# Nanobody variants against a Methanolobus FilR1 middle domain-containing protein

Target sequence: MKKSLLDVIFASGKRKNTLLLLREGSQEMKVLLQSMDTTRQALLPQLKILEENYLITRYGDTYELTPISKLIVNEMAPFVETLKVLDSNMDFWGERDLRFIPPELLDRIRELDPYQINEPAISNIHELNRDFTETSASSKCMCAVTNIFHPNFMELFALWTGNKVKITMVISEDLYNKLKTQNRDDFQQLLDNEYIRFKLYSKPFDFVYFALNDRCLLITMLRKDGWYDNKELISFSRSAINWGRNLLEYYEHSSTPITSID

Starting nanobody (VHH): EVQLVESGGGVVQPGGSLRLSCAASGFAVDLWWLYWYRQAAGIERELIASILSERVRFYVDSVKGRFTISRDNSENTMYLQMNSLRAEDTGLYYCAALNFLGSLDELYWGQGTLVTVSS

Structure prediction before any mutation:
Amino acid sequence: MKKSLLDVIFASGKRKNTLLLLREGSQEMKVLLQSMDTTRQALLPQLKILEENYLITRYGDTYELTPISKLIVNEMAPFVETLKVLDSNMDFWGERDLRFIPPELLDRIRELDPYQINEPAISNIHELNRDFTETSASSKCMCAVTNIFHPNFMELFALWTGNKVKITMVISEDLYNKLKTQNRDDFQQLLDNEYIRFKLYSKPFDFVYFALNDRCLLITMLRKDGWYDNKELISFSRSAINWGRNLLEYYEHSSTPITSID
Amino acid sequence: EVQLVESGGGVVQPGGSLRLSCAASGFAVDLWWLYWYRQAAGIERELIASILSERVRFYVDSVKGRFTISRDNSENTMYLQMNSLRAEDTGLYYCAALNFLGSLDELYWGQGTLVTVSS
Repeated sequence: MKKSLLDVIFASGKRKNTLLLLREGSQEMKVLLQSMDTTRQALLPQLKILEENYLITRYGDTYELTPISKLIVNEMAPFVETLKVLDSNMDFWGERDLRFIPPELLDRIRELDPYQINEPAISNIHELNRDFTETSASSKCMCAVTNIFHPNFMELFALWTGNKVKITMVISEDLYNKLKTQNRDDFQQLLDNEYIRFKLYSKPFDFVYFALNDRCLLITMLRKDGWYDNKELISFSRSAINWGRNLLEYYEHSSTPITSID
Repeated sequence: EVQLVESGGGVVQPGGSLRLSCAASGFAVDLWWLYWYRQAAGIERELIASILSERVRFYVDSVKGRFTISRDNSENTMYLQMNSLRAEDTGLYYCAALNFLGSLDELYWGQGTLVTVSS
């Protein structure tokens, strides 16, 4: 019995990586050897297996995908990219409550790559991520969807608006009530600021906050057990920022502007 | 005047439980930031738990799953339920509170209540 295509492709790292490398077009043997840091003696038997299974064709010393393997690679490449995002931080992802992410963005989780999971020191638990605050000060805009304010947030708003950063804050009903009952005058000053816009999200919050500026995306998530463990995801990639912008739009769609406190 | 008064500390064996209370006056517990800190001998105070919102709690890894922070708005009191206590949980436990827009150097502190875990 011949082996399944699943075994042919994934049981050998060389066969898997050959197909992925040929996604970009035909490649010479020399390029394949260099890309996989291997020898002709080690690679050639694997290429013959792929050829015998109709997944590649050879012309001289050049290889290319067949039409059926192009179909397979179109499915396989996004899958492998998703595994890459999850693999290095599987304990983190396995413990997260991901319900705040709409299904269509969750299906695109690979777009967060590259990213980091930070665990700030306990002494810094009350501070907003320093990379985020500094990059916000040099950005055209900063946007957040949040269930909390951090201490010292009035100083951050002053810094950012002083640099003409446009600020959009989508806040929970709980946070809005605190602002209007405890800090009404200060909140009114923020509402009067030409650089600051607030919006009210009246539906339940199943996360702590996420924020983005021109240069990075910052996300803090709850664990499945409902607790916050002081872990944060940060990414500086353009694709992650774009993904975060789509997440912001999802929450903004269900939000109403706050133009006055009553 | 803002005041915080802790109670419920004591001596307990490993594996035991205690419930700490923090009675607040001068502000409403649902309208301020609320925290529990702990201080072992010779070490700086460390944050161990807080209420971030009505539904969101923070816990440090060393107490997660064993400690539960809660509040009772009608009693204006915050609580820390401590289960499965360990020797390293020994220390002074402080409740703390902050005006919602305050700076961290403006925290109000209780007097502390001693928890001793020993066999």

The target is a methanogenesis regulatory protein FilR1 middle domain-containing protein from Methanolobus. Its site combines a helical face (D174, L175, K178, L179, Q182) with loops around I125, F149, D206 and Y228. All structures and binding effects described here are computed predictions rather than measurements.

Residues are numbered sequentially along each chain, not by an antibody scheme. Each design is compared with the template, the best design so far, from which it is made.

## 1. E54N and R57D

After E54N and R57D, the binder is predicted to bind about as before. In CDR2, E54 sits near the like charge of target D174, whereas N54 hydrogen-bonds to it. Binder position 57 keeps its backbone hydrogen bond with target Y228 despite the charge reversal. The contacts do not explain why relieving the repulsion brings no net gain, and neither change is kept.

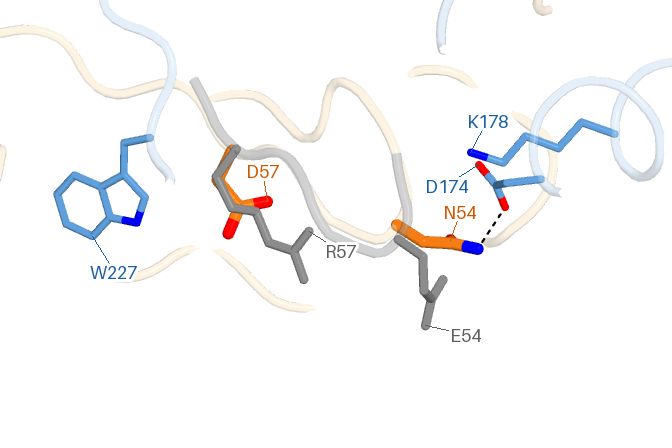
E54N and R57D, with old side chains in gray, new ones in orange, and target D174, K178 and W227 in blue. The close-ups each come from a single predicted structure, whose polar contacts are dashed; some don't hold up in repeat predictions, and the text doesn't count them.

## 2. W32Y and L98N

In the W32Y and L98N variant, the predicted interaction with the target is weakened. In the template, CDR1 W32 hydrogen-bonds to target Q182 and CDR3 L98 rests on target P151. The variant cannot be placed reliably, but a smaller ring or a polar amide facing proline could be responsible.

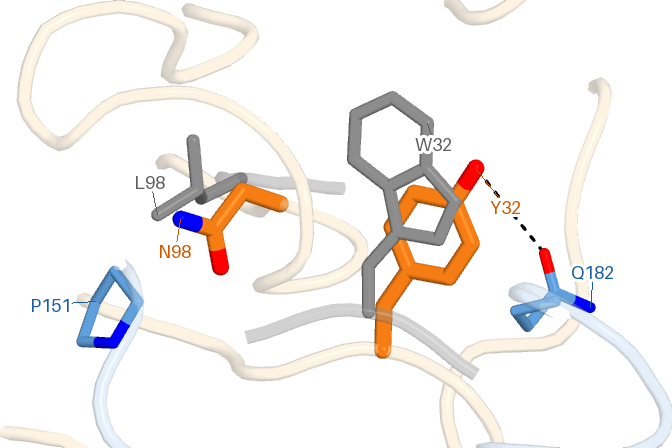
W32Y and L98N with target P151 and Q182.

## 3. L31H and L101H

For this binder, L31H with L101H is predicted to hinder binding. CDR1 L31 touches target Q182, while CDR3 L101 nestles among target F149, M154, L179, N183 and D186. Polar histidine plausibly suits that partly hydrophobic pocket poorly, though the variant's contacts are uncertain.

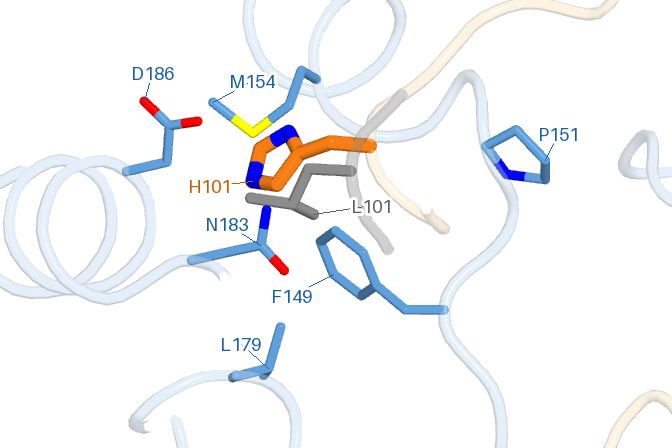
L101H with target F149, P151, M154, L179, N183 and D186.

## 4. R55Y and L98M

Incorporating R55Y and L98M is not expected to alter affinity appreciably. In CDR2, tyrosine gives up arginine's salt bridge to target D206 and hydrogen bond to the F205 backbone, finding no stable partner. Binder M98 still rests on target P151. Either the arginine's contacts are dispensable or methionine offsets their loss. The template stays unchanged.

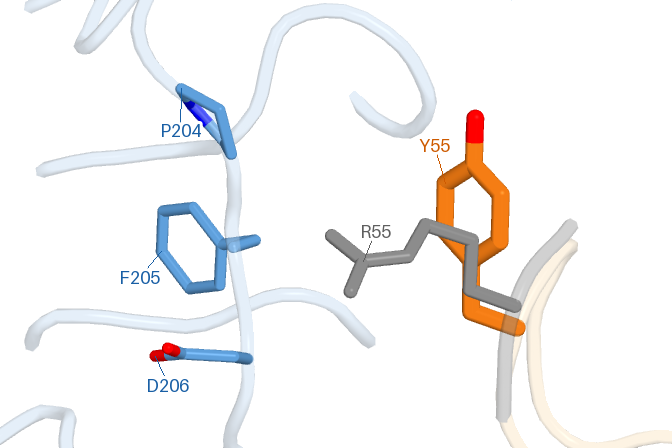
R55Y with target P204, F205 and D206.

## 5. N99T and L104D

The N99T and L104D changes compromise predicted affinity. In the template's CDR3, N99 hydrogen-bonds to target N183 and L104 lies against target H126 and P151. No dependable model of the complex emerges, but threonine may miss that bond, and aspartate would put a charge where leucine packs.

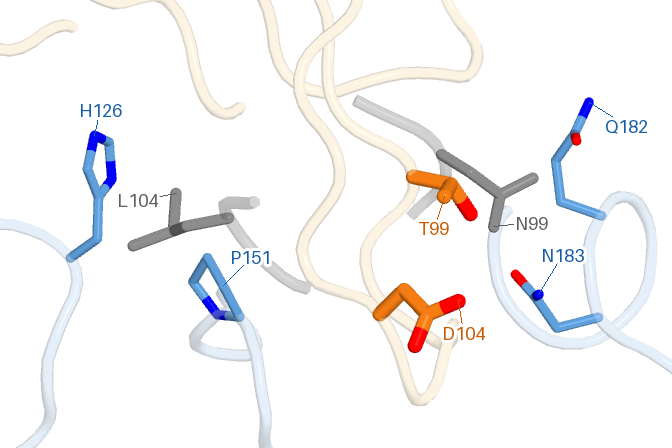
L104D and N99T, laid onto the template's pose, with target H126, P151, Q182 and N183.

## 6. L101V and L104H

After L101V and L104H, the binder is predicted to bind more loosely. Its placement is unclear. Valine may be too short for the pocket at target F149, M154 and L179, and histidine may pack less well than leucine on target P151.

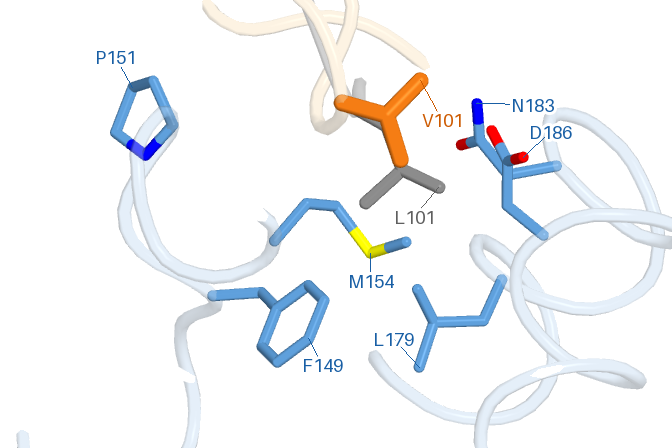
L101V with target F149, P151, M154, L179, N183 and D186.

## 7. L52D and F58Y

In the L52D and F58Y variant, the modelled interaction is weakened. Both original CDR2 residues touch target Y228, and F58 also meets target I125. Burying aspartate beside these residues could be costly, but the variant's geometry is unresolved and this pairing cannot separate the changes.

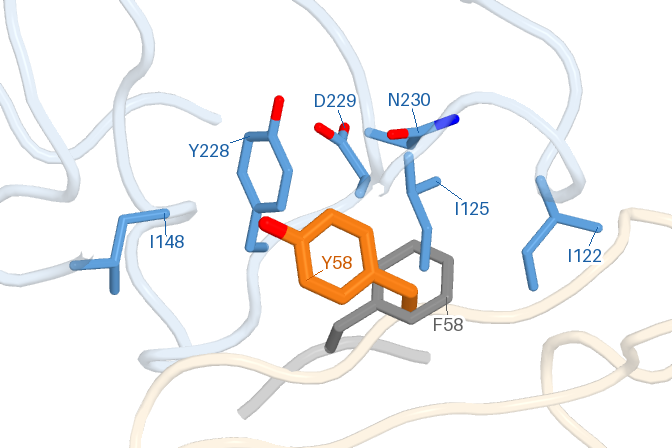
F58Y with target I122, I125, I148, Y228, D229 and N230.

## 8. Y59F and F100L

For this binder, Y59F with F100L is predicted to help binding. CDR2 position 59 stays against target W227 without its hydroxyl. In CDR3, L100 loses target F149 but keeps L175, K178 and L179, so a smaller side chain may fit this helix more easily. Binder L31 also gains target T181. Both changes enter the template.

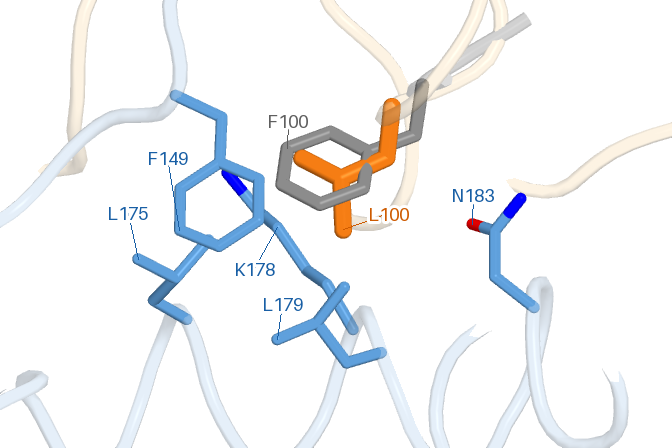
F100L with target F149, L175, K178, L179 and N183.

## 9. L100W and S103M

Incorporating L100W and S103M is expected to reduce affinity sharply. In the template, L100 fits against target L175, K178 and L179, while S103 only grazes target N152. Both replacements are larger and may crowd CDR3 away from the surface, although no trustworthy structure confirms this.

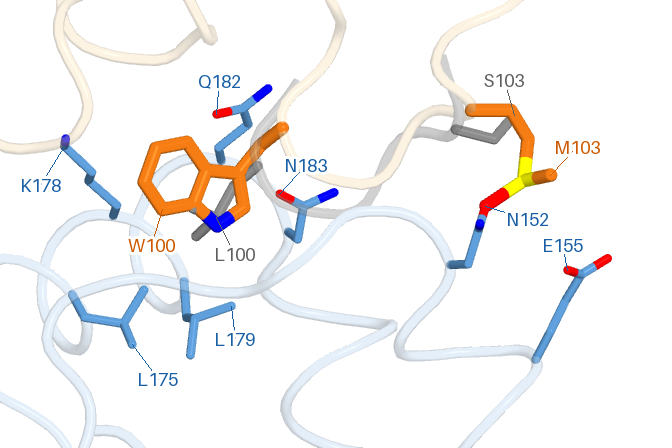
L100W and S103M with target N152, E155, L175, K178, L179, Q182 and N183.

## 10. L100F and L104V

The L100F and L104V changes compromise computed affinity. Binder F100 meets the same helical residues as leucine. V104 keeps target H126 and P151 and adds a backbone hydrogen bond to N152. These contacts do not explain the decline, though it fits a preference for less bulk at binder position 100.

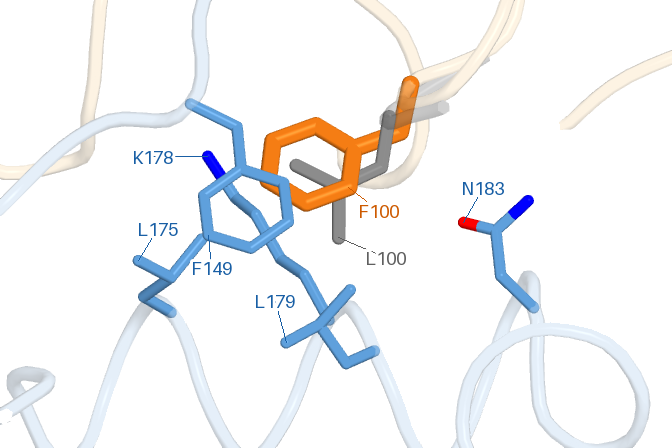
L100F with target F149, L175, K178, L179 and N183.

## 11. N99I and S103P

After N99I and S103P, the binder is expected to bind more loosely. Isoleucine's side chain cannot reproduce asparagine's hydrogen bond to target N183, and proline may distort CDR3 near target N152. Both explanations are tentative because the bound arrangement is uncertain.

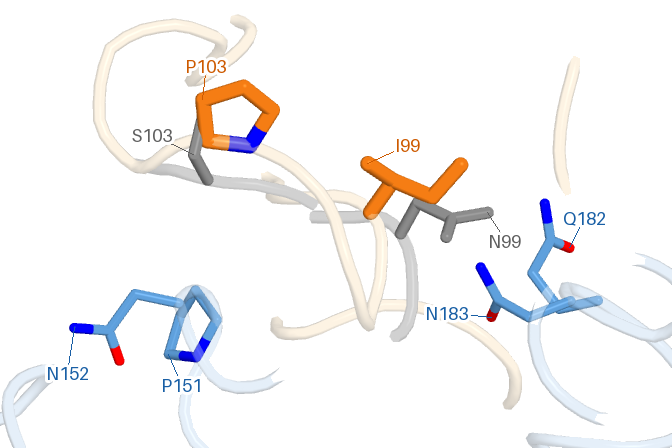
N99I and S103P with target P151, N152, Q182 and N183.

## 12. R57I and L100V

In the R57I and L100V variant, the predicted interaction is strengthened. Binder I57 retains the backbone bond to target Y228 and adds nonpolar contact with W227. V100 touches only target K178, while binder D30 and S50 gain hydrogen bonds to target K178 and H126, respectively. Some packing elsewhere is lost, suggesting that the binder settles differently. Both changes are carried forward.

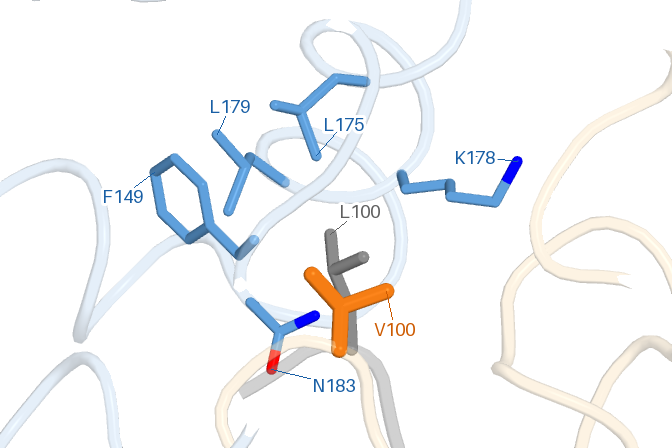
L100V with target F149, L175, K178, L179 and N183.

## 13. W33Y and F58Y

For this binder, W33Y with F58Y is predicted to help binding greatly. In CDR1, Y33 keeps tryptophan's packing against target F149 and hydrogen bond to its backbone, but sheds I148, L175 and K178. Binder Y58 retains target I125 and Y228 and reaches D229 and N230, polar neighbours that may suit its hydroxyl.

Both changes join the template, with their shares of the gain unknown. Since design 7 also contains F58Y, L52D becomes the likelier liability there.

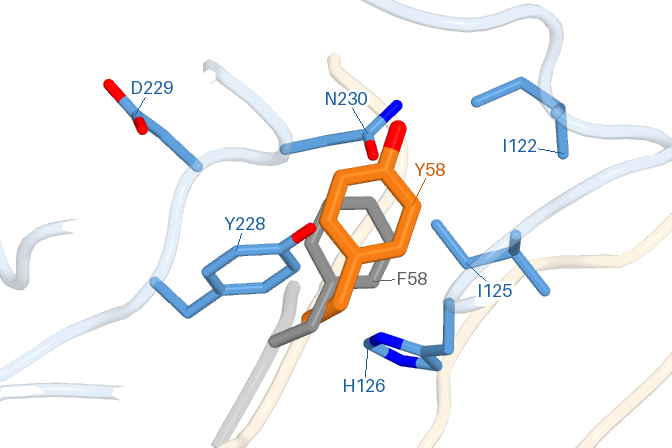
F58Y with target I122, I125, H126, Y228, D229 and N230.

## 14. I57W and S103M

Incorporating I57W and S103M is expected to reduce affinity. Binder W57 keeps target W227, adds G226 and makes a backbone bond with Y228. M103 touches target N152 and E155 but lacks the backbone bond to P151 that serine makes in this template. Binder S53 and V56 also lose target N147 and I148, respectively. These losses may outweigh the added packing.

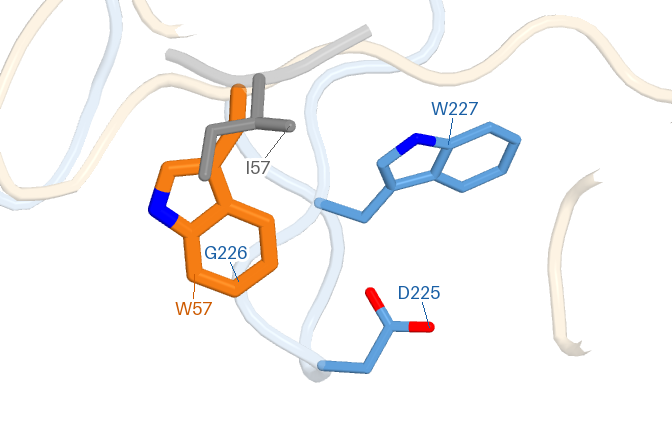
I57W with target D225, G226 and W227.

## The resulting nanobody

Design 13 ranks best, with predicted binding far better than the start. It carries W33Y, R57I, F58Y, Y59F and F100V.

Its sequence: EVQLVESGGGVVQPGGSLRLSCAASGFAVDLWYLYWYRQAAGIERELIASILSERVIYFVDSVKGRFTISRDNSENTMYLQMNSLRAEDTGLYYCAALNVLGSLDELYWGQGTLVTVSS

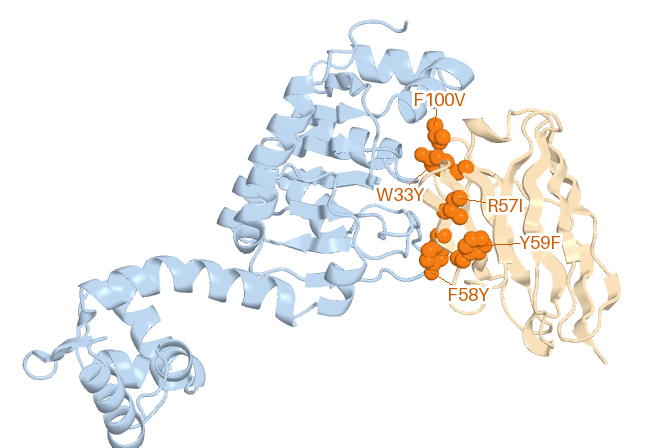
The final complex, with the target in pale blue, the binder in pale orange, and side chains that differ from the start as orange spheres.

## What this target wants

Because changes come in pairs, preferences at single positions are inferences. In binder CDR3, the predictions favor leucine at 101 for the target's F149, M154 and L179 pocket, leucine at 104 against target P151, and asparagine at 99 for target N183. They also favor a modest aliphatic residue such as valine at 100, and serine at 103.

In the other binder loops, they favor tyrosine at 33 against target F149, isoleucine at 57 against target W227, tyrosine at 58 between target I125 and the Y228 loop, and leucine at 52. Interactions between charges at binder positions 54 and 55 appear less decisive.

The predictions argue against aromatic bulk at binder position 100, methionine or proline at 103, shorter or more polar replacements at 101 and 104, loss of the amide at 99, and aspartate at 52.